# Nanobody design against the stress-response A/B barrel domain-containing protein from Polyporales

Target sequence: MSVLHVALAKIDQSALRQTKEEAFEEIRKIIATIPVAKRDVRVGSPLNASTTRGYDIALTMIFDDYDTFRAYLAHPKHLELLKRFGPALREMISYQIDGPGTKAKL

Starting nanobody, numbered sequentially rather than by an antibody scheme: EVKLVESGGGLVQPGGSLRLSCAASGFTGPPKIMGWYRQTPGKQRDLVADIWRDGRTDYGDSVKGRFTISRDNTKNTVYLQMNSLKPEDTAVYYCAALGIDKNLGFYWGQGTQVTVSS

Computed backbone of the complex, before any changes:
Amino acid sequence: MSVLHVALAKIDQSALRQTKEEAFEEIRKIIATIPVAKRDVRVGSPLNASTTRGYDIALTMIFDDYDTFRAYLAHPKHLELLKRFGPALREMISYQIDGPGTKAKL
Amino acid sequence: EVKLVESGGGLVQPGGSLRLSCAASGFTGPPKIMGWYRQTPGKQRDLVADIWRDGRTDYGDSVKGRFTISRDNTKNTVYLQMNSLKPEDTAVYYCAALGIDKNLGFYWGQGTQVTVSS
């Protein structure tokens, strides 16, 4: 069963040394270098902020299974990502749900 | 709930020493990385030092050779020994912790003031 990983964060813009758009591109590039199978990597700002409670970044990606997701979490380049951007994060939540590609016939 | 509580800040003369402590609670096991950042008014929080669960350390260039970071994984506590203090070390020092599994995230303490009078 594939795994959809969801992470949401509150960003302190004053702690970034770059625009959000530059940070998103750097995040995408770092994630692409992580040698763990993943697809549909997305990072962005909310299209409508009225219900977000100040969470202003979302990151999503899909893994083939939960063990692959755990390998991603533990990878040194993922730790570098969190260490690079962590000082600008004020809050973060994440969770995993069943990923796409499973089609139930009801 | 994850909480980080700093202690040990204060006023010290140039050339003096201080030892900071930070206790982390609410983690399931030791955090992957614990460390110290510092901030002066109007500036970003800059890395002072961090220490990994396995003992790897990193230091900011301005504190190498003067500051020593250590941790006690049985107490989830990180320490910063600050020697040969300079006026430019004056800042609010924040404890930080990185969790990677059940406590995924980057967490901050409330900060402790260090003042080195010139």
């Amino acid at each position: 069963m594939s795994v959809l990983h969801v992470a949401l964060a509150k960003i302190d813009q004053s702690a970034l040394r770059q625009t959000k758009e530059e940070a998103f591109e750097e995040i995408r590039k770092i994630i692409a270098t992580i040698p763990v199978a993943k697809r549909d990597v997305r990072v962005g700002s909310p299209l409508n902020a009225s219900t977000t409670r100040g969470y202003d970044i979302a990151l999503t990606m899909i893994f083939d299974d939960y063990d692959t997701f755990r390998a991603y979490l533990a990878h040194p380049k993922h730790l570098e990502l969190l260490k690079r951007f962590g000082p600008a994060l004020r809050e973060m939540i994440s969770y995993q749900i069943d990923g796409p590609g499973t089609k139930a016939k009801l | 709930e994850v909480k980080l509580v700093e202690s040990g800040g204060g006023l010290v003369q140039p050339g003096g020493s201080l030892r900071l402590s930070c206790a982390a609670s609410g983690f399931t096991g030791p955090p992957k990385i614990m460390g110290w950042y510092r901030q002066t008014p109007g500036k970003q929080r800059d890395l002072v030092a961090d220490i990994w669960r396995d003992g790897r350390t990193d230091y900011g260039d301005s504190v190498k050779g003067r500051f020593t970071i250590s941790r006690d994984n049985t107490k989830n506590t990180v320490y910063l020994q600050m020697n040969s203090l300079k006026p430019e070390d004056t800042a609010v020092y924040y404890c930080a912790a990185l969790g990677i599994d059940k406590n995924l995230g980057f967490y901050w303490g409330q900060g402790t003031q260090v003042t080195v009078s010139s």

All structures and changes in binding described here are computational predictions, and none has been checked by experiment.

## CDR3 and CDR2 around the target's Pro87 and Lys83

After F106N, the binder is predicted to hold the target more loosely than the starting design does. Phe106 in CDR3 rests against the target's Gly86 and Pro87, a helical patch well suited to a flat, nonpolar ring. The variant yields no reliable bound structure, so loss of that packing is only a likely cause. The starting design remains the current lead.

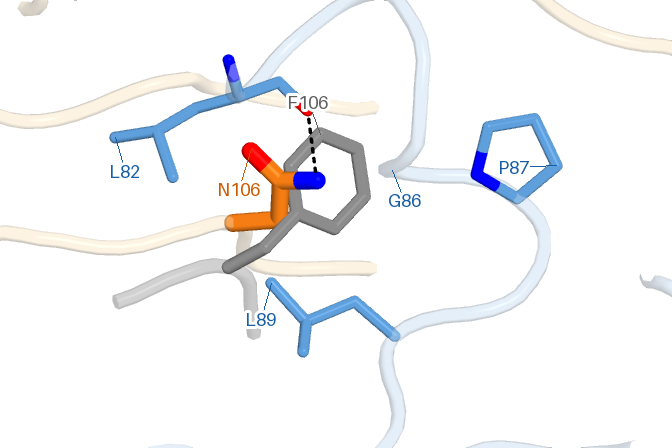
F106N near target Leu82, Gly86, Pro87 and Leu89, with the old side chain in gray, the new one in orange and target residues in blue. These views use one predicted model apiece and draw its polar contacts as dashes; the text counts only contacts that most of the models share.

Relative to the current lead, D50Q makes the predicted interaction weaker. Asp50 in CDR2 forms a salt bridge with the target's Lys83. Glutamine is longer and uncharged, so it cannot reproduce that pairing, although the variant's placement is too uncertain to show what it does instead.

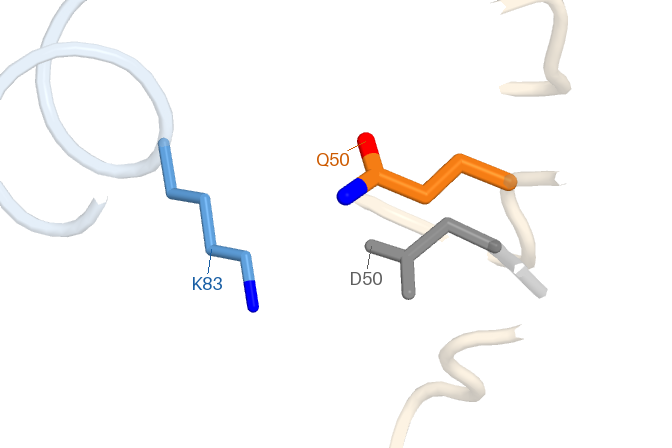
D50Q beside target Lys83.

The F106S variant loses computed binding strength against the current lead. Serine is small and polar, with little surface to replace the ring on target Gly86 and Pro87. Again there is no dependable model of the complex, but the result agrees with asparagine in suggesting a need for nonpolar bulk.

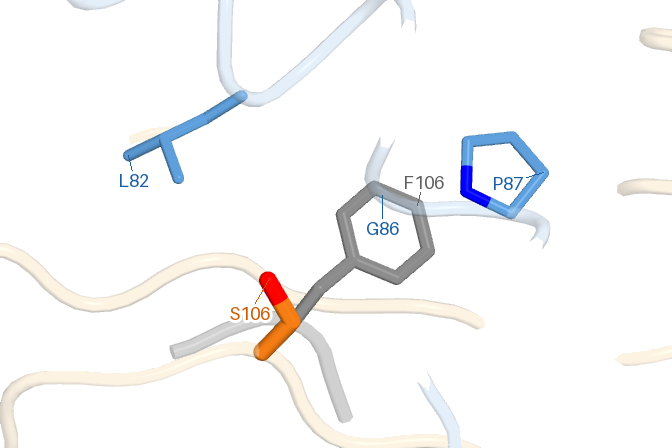
F106S laid onto the earlier design's pose, with target Leu82, Gly86 and Pro87.

After N103G, the binder is expected to grip the target more tightly than the current lead does. Neither residue at this CDR3 position keeps a steady contact with the target, and the differences appear elsewhere. Binder Gln44 gains a hydrogen bond to the backbone of target Ser14, while binder Asp50 and Trp52 settle against target Lys83 and Glu80, respectively. Binder Trp108 loses its hydrogen bond to the backbone of target Leu89. Glycine's backbone freedom may let the nanobody seat itself differently. This design becomes the current lead.

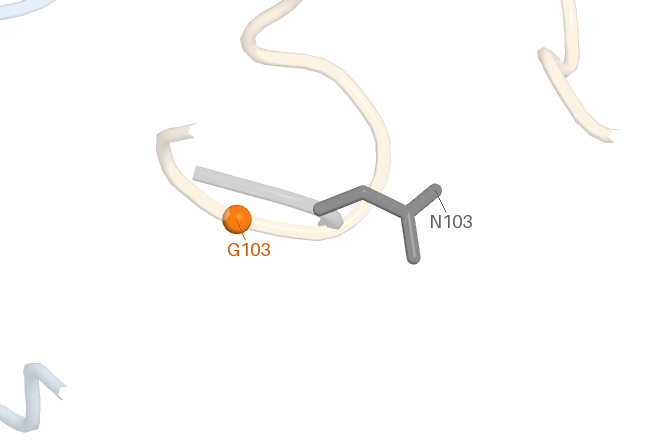
N103G, with no target residue close enough to be drawn.

## CDR1 beside the target's Leu79

Compared with the current lead, I33T makes the modelled interaction far weaker. Binder Ile33 only grazes target Leu79, which does not explain so large a drop, and the variant cannot be placed on the target with confidence. Isoleucine may support the surrounding loops in a way that the smaller, more polar threonine cannot.

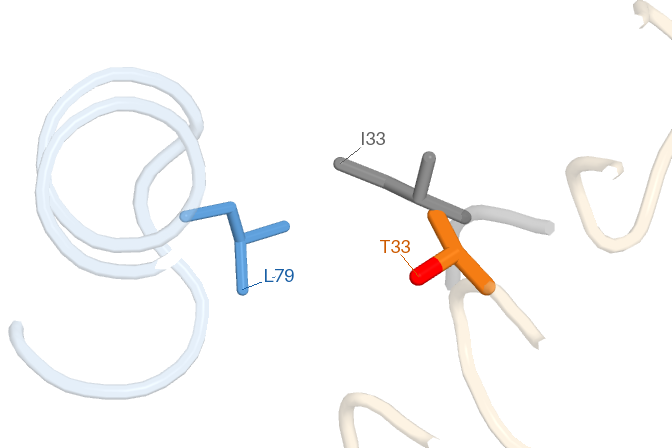
I33T near target Leu79.

The K32Q variant gains predicted strength over the current lead. Both the old lysine and the new glutamine lie against target Leu79, so the contacts offer no explanation. A neutral amide may simply be easier than a positive charge to accommodate beside a leucine. The current lead now carries K32Q+N103G.

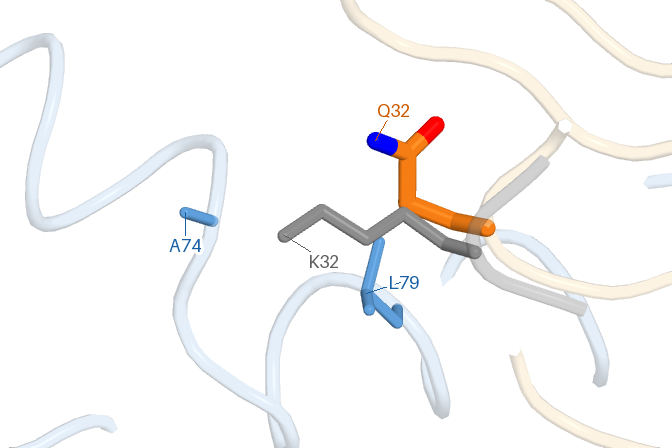
K32Q with target Ala74 and Leu79.

## The target's helical face from Glu80 to Pro87

With D50E, the binder is predicted to hold on far more loosely than the current lead does. Glu50 still lies against target Lys83 and forms the salt bridge, just as Asp50 does, so no lost contact accounts for the result. The extra methylene may crowd the site or force a strained geometry, which would make length as important as charge.

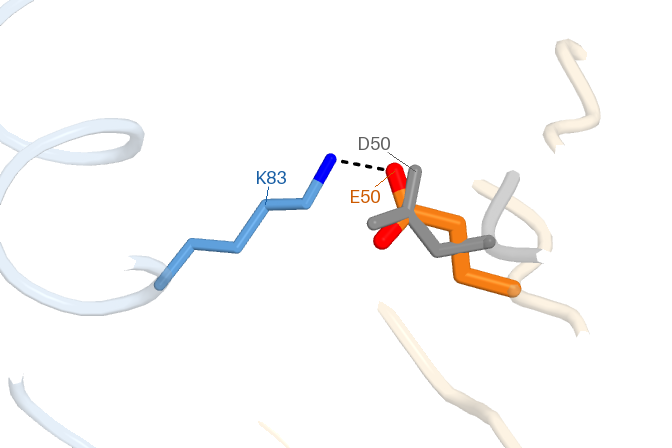
D50E beside target Lys83.

Relative to the current lead, F106H weakens the computed interaction. His106 keeps the contact with target Gly86 but gives up Pro87. Taken with asparagine and serine, this suggests that the position needs a ring large and hydrophobic enough to cover the proline too.

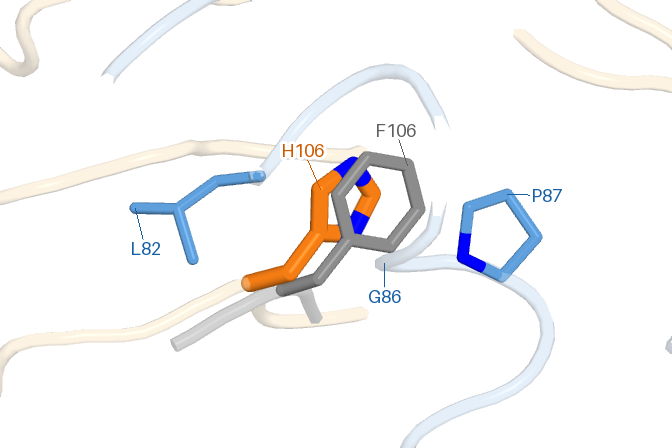
F106H with target Leu82, Gly86 and Pro87.

The L98Y variant loses a great deal of predicted strength against the current lead. Leu98 in CDR3 meets target Leu82 in a simple hydrophobic pairing, whereas Tyr98 lies against target Lys83 instead. The larger ring probably cannot fit where leucine does, and it may also disturb the salt bridges around that lysine.

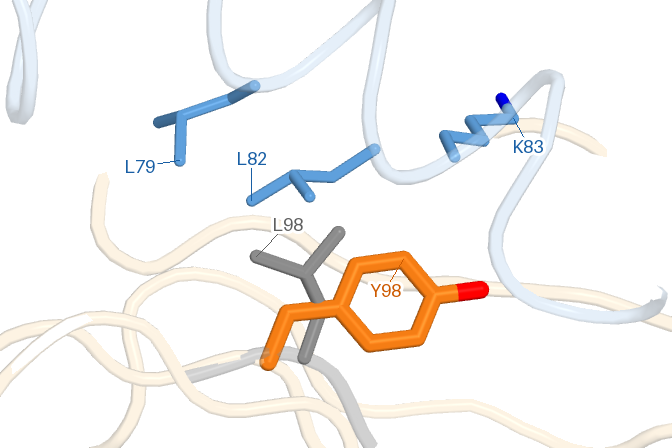
L98Y with target Leu79, Leu82 and Lys83.

After D58K, the modelled hold on the target is far looser than that of the current lead. Asp58 in CDR2, like Asp50, forms a salt bridge with target Lys83, but Lys58 hardly reaches that residue. Binder Arg56 also loses its salt bridge to target Glu80 and its proximity to Lys83, and binder Phe106 comes off target Pro87. Turning attraction into repulsion appears to unsettle the interface well beyond the substituted position.

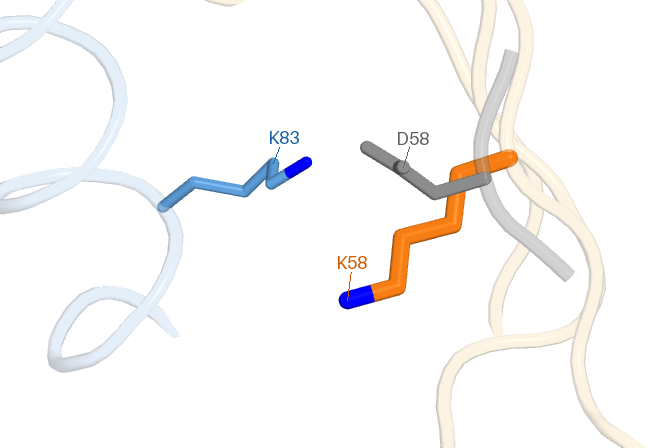
D58K beside target Lys83.

Set against the current lead, D50Y makes the expected interaction much weaker. Tyrosine puts a bulky, neutral ring where aspartate pairs with target Lys83, and no trustworthy bound arrangement emerges. Glutamine, glutamate and tyrosine together point to a site that prefers a side chain both short and acidic.

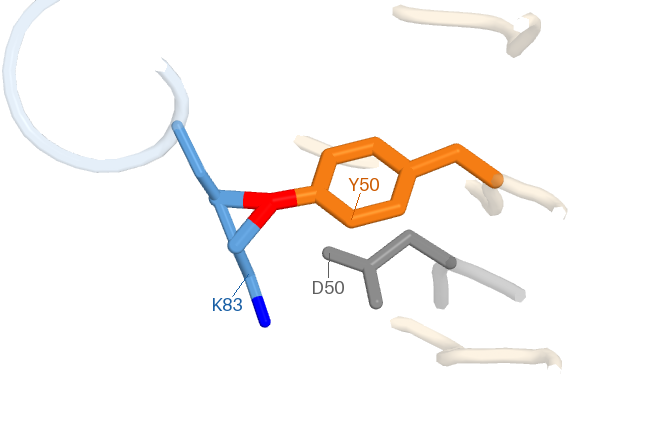
D50Y beside target Lys83.

The R56G variant loses predicted strength against the current lead. Arg56 in CDR2 has mixed surroundings: it forms a salt bridge with target Glu80 but sits near the positive charge of target Lys83. Glycine makes no lasting contact with the target. The bridge seems to be worth more than the repulsion costs, though a more flexible loop could also contribute to the loss.

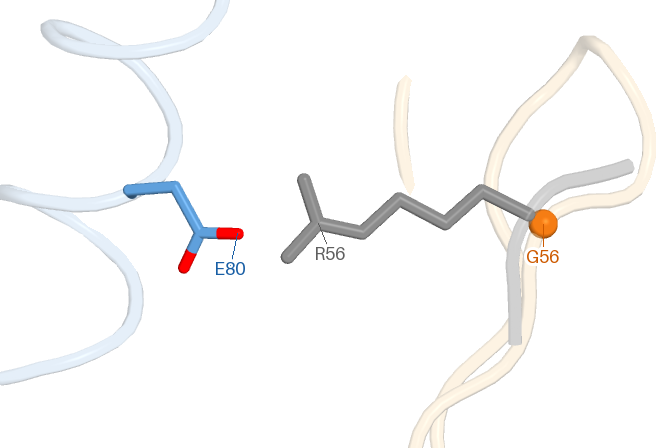
R56G near target Glu80.

## CDR3 near the target's Met92 and CDR2 near its Pro76

After G105L, the binder is predicted to hold the target about as tightly as the current lead does. Gly105 has no steady partner, while Leu105 reaches target Leu89, Arg90 and Glu91, and binder Phe106 picks up a contact with target Lys83. These additions may be offset by the cost of covering charged residues or restricting the loop. The substitution is not carried forward.

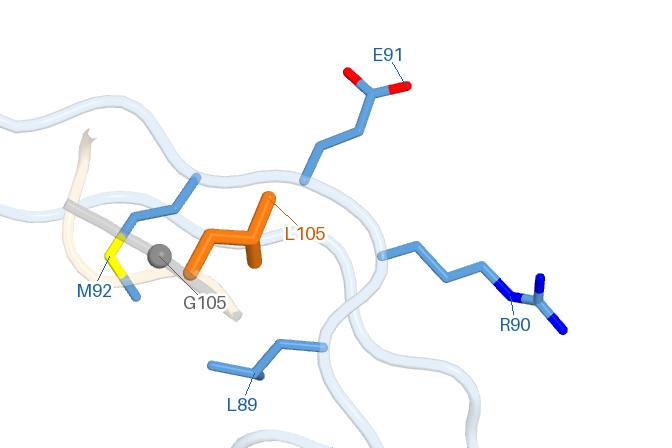
G105L with target Leu89, Arg90, Glu91 and Met92.

Relative to the current lead, L104P makes the computed interaction stronger. Leu104 in that design touches target Met92, whereas Pro104 nestles against target Leu73, His78 and Leu82. The compact ring appears to suit this largely nonpolar patch, and its restricted backbone may steady the turn next to binder Gly103. The current lead becomes K32Q+N103G+L104P.

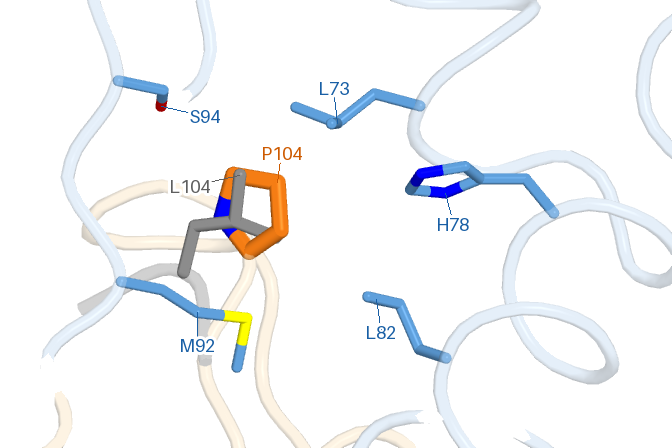
L104P with target Leu73, His78, Leu82, Met92 and Ser94.

The W52F variant falls far below the current lead in predicted strength. Trp52 in CDR2 spreads across Pro76, Leu79 and Glu80 on the target helix, while Phe52 merely brushes Glu80 and Lys83. An aromatic ring alone seems insufficient, probably because it takes the breadth of the indole to span this surface.

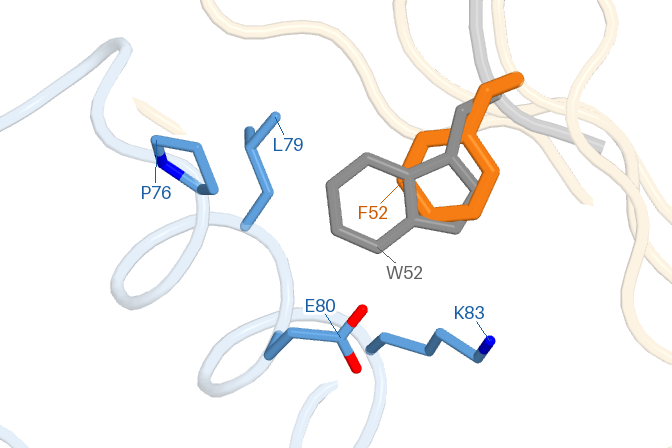
W52F with target Pro76, Leu79, Glu80 and Lys83.

After P104E, the binder is expected to hold the target more loosely than the current lead does. Glu104 keeps the contacts with target Leu73, His78 and Leu82, adds Met92 and forms a hydrogen bond to His78, so the contacts alone would suggest a gain. The likely costs are stripping water from a charge among nonpolar residues and losing proline's rigidity. Pro104 stays.

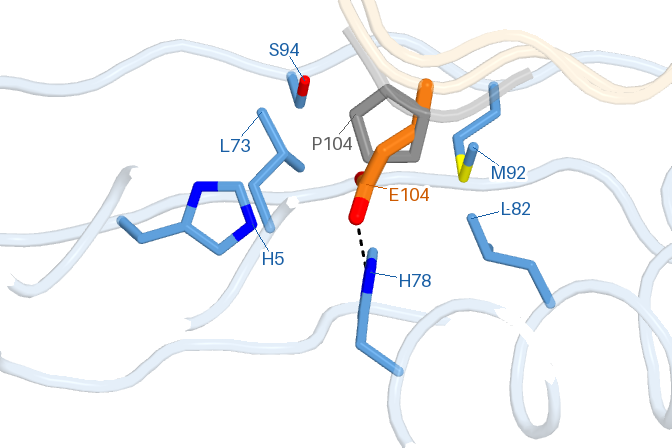
P104E with target His5, Leu73, His78, Leu82, Met92 and Ser94.

## The whole interface

The best design overall is K32Q+N103G+L104P. It is predicted to bind far more strongly than the starting nanobody, and its interface is modelled with confidence.

Final sequence: EVKLVESGGGLVQPGGSLRLSCAASGFTGPPQIMGWYRQTPGKQRDLVADIWRDGRTDYGDSVKGRFTISRDNTKNTVYLQMNSLKPEDTAVYYCAALGIDKGPGFYWGQGTQVTVSS

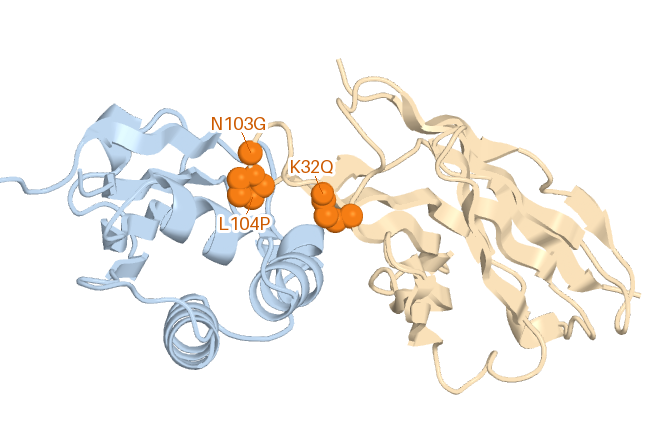
The final complex, with the target in pale blue, the binder in pale orange and the side chains of K32Q+N103G+L104P as orange spheres.

The predictions favor a binder that meets the target's Lys83 with acidic side chains at positions 50 and 58, specifically the short aspartate at 50, and pairs the target's Glu80 with Arg56. Around these charges they favor nonpolar side chains of well-matched shape: the broad Trp52 over target Pro76, Leu79 and Glu80, the aliphatic Leu98 on target Leu82, the compact Pro104 against target Leu73, His78 and Leu82, and the flat Phe106 on target Gly86 and Pro87. They also prefer neutral glutamine at 32, isoleucine at 33 and glycine at 103, the latter two probably for their effect on loop shape.

The framework contributes in the final model too, although no substitution tests it. Binder Tyr37 and Trp108 lie against target Pro87, and binder Gln44, Arg45 and Asp46 make polar contacts with target Arg17.

The predictions argue against a positive charge at binder position 58, a longer or neutral side chain at 50, glycine at 56, smaller or more polar residues at 33, 52 and 106, a bulky ring at 98 and an acid at 104. Added contacts, as with Leu105 and Glu104, do not by themselves improve predicted binding.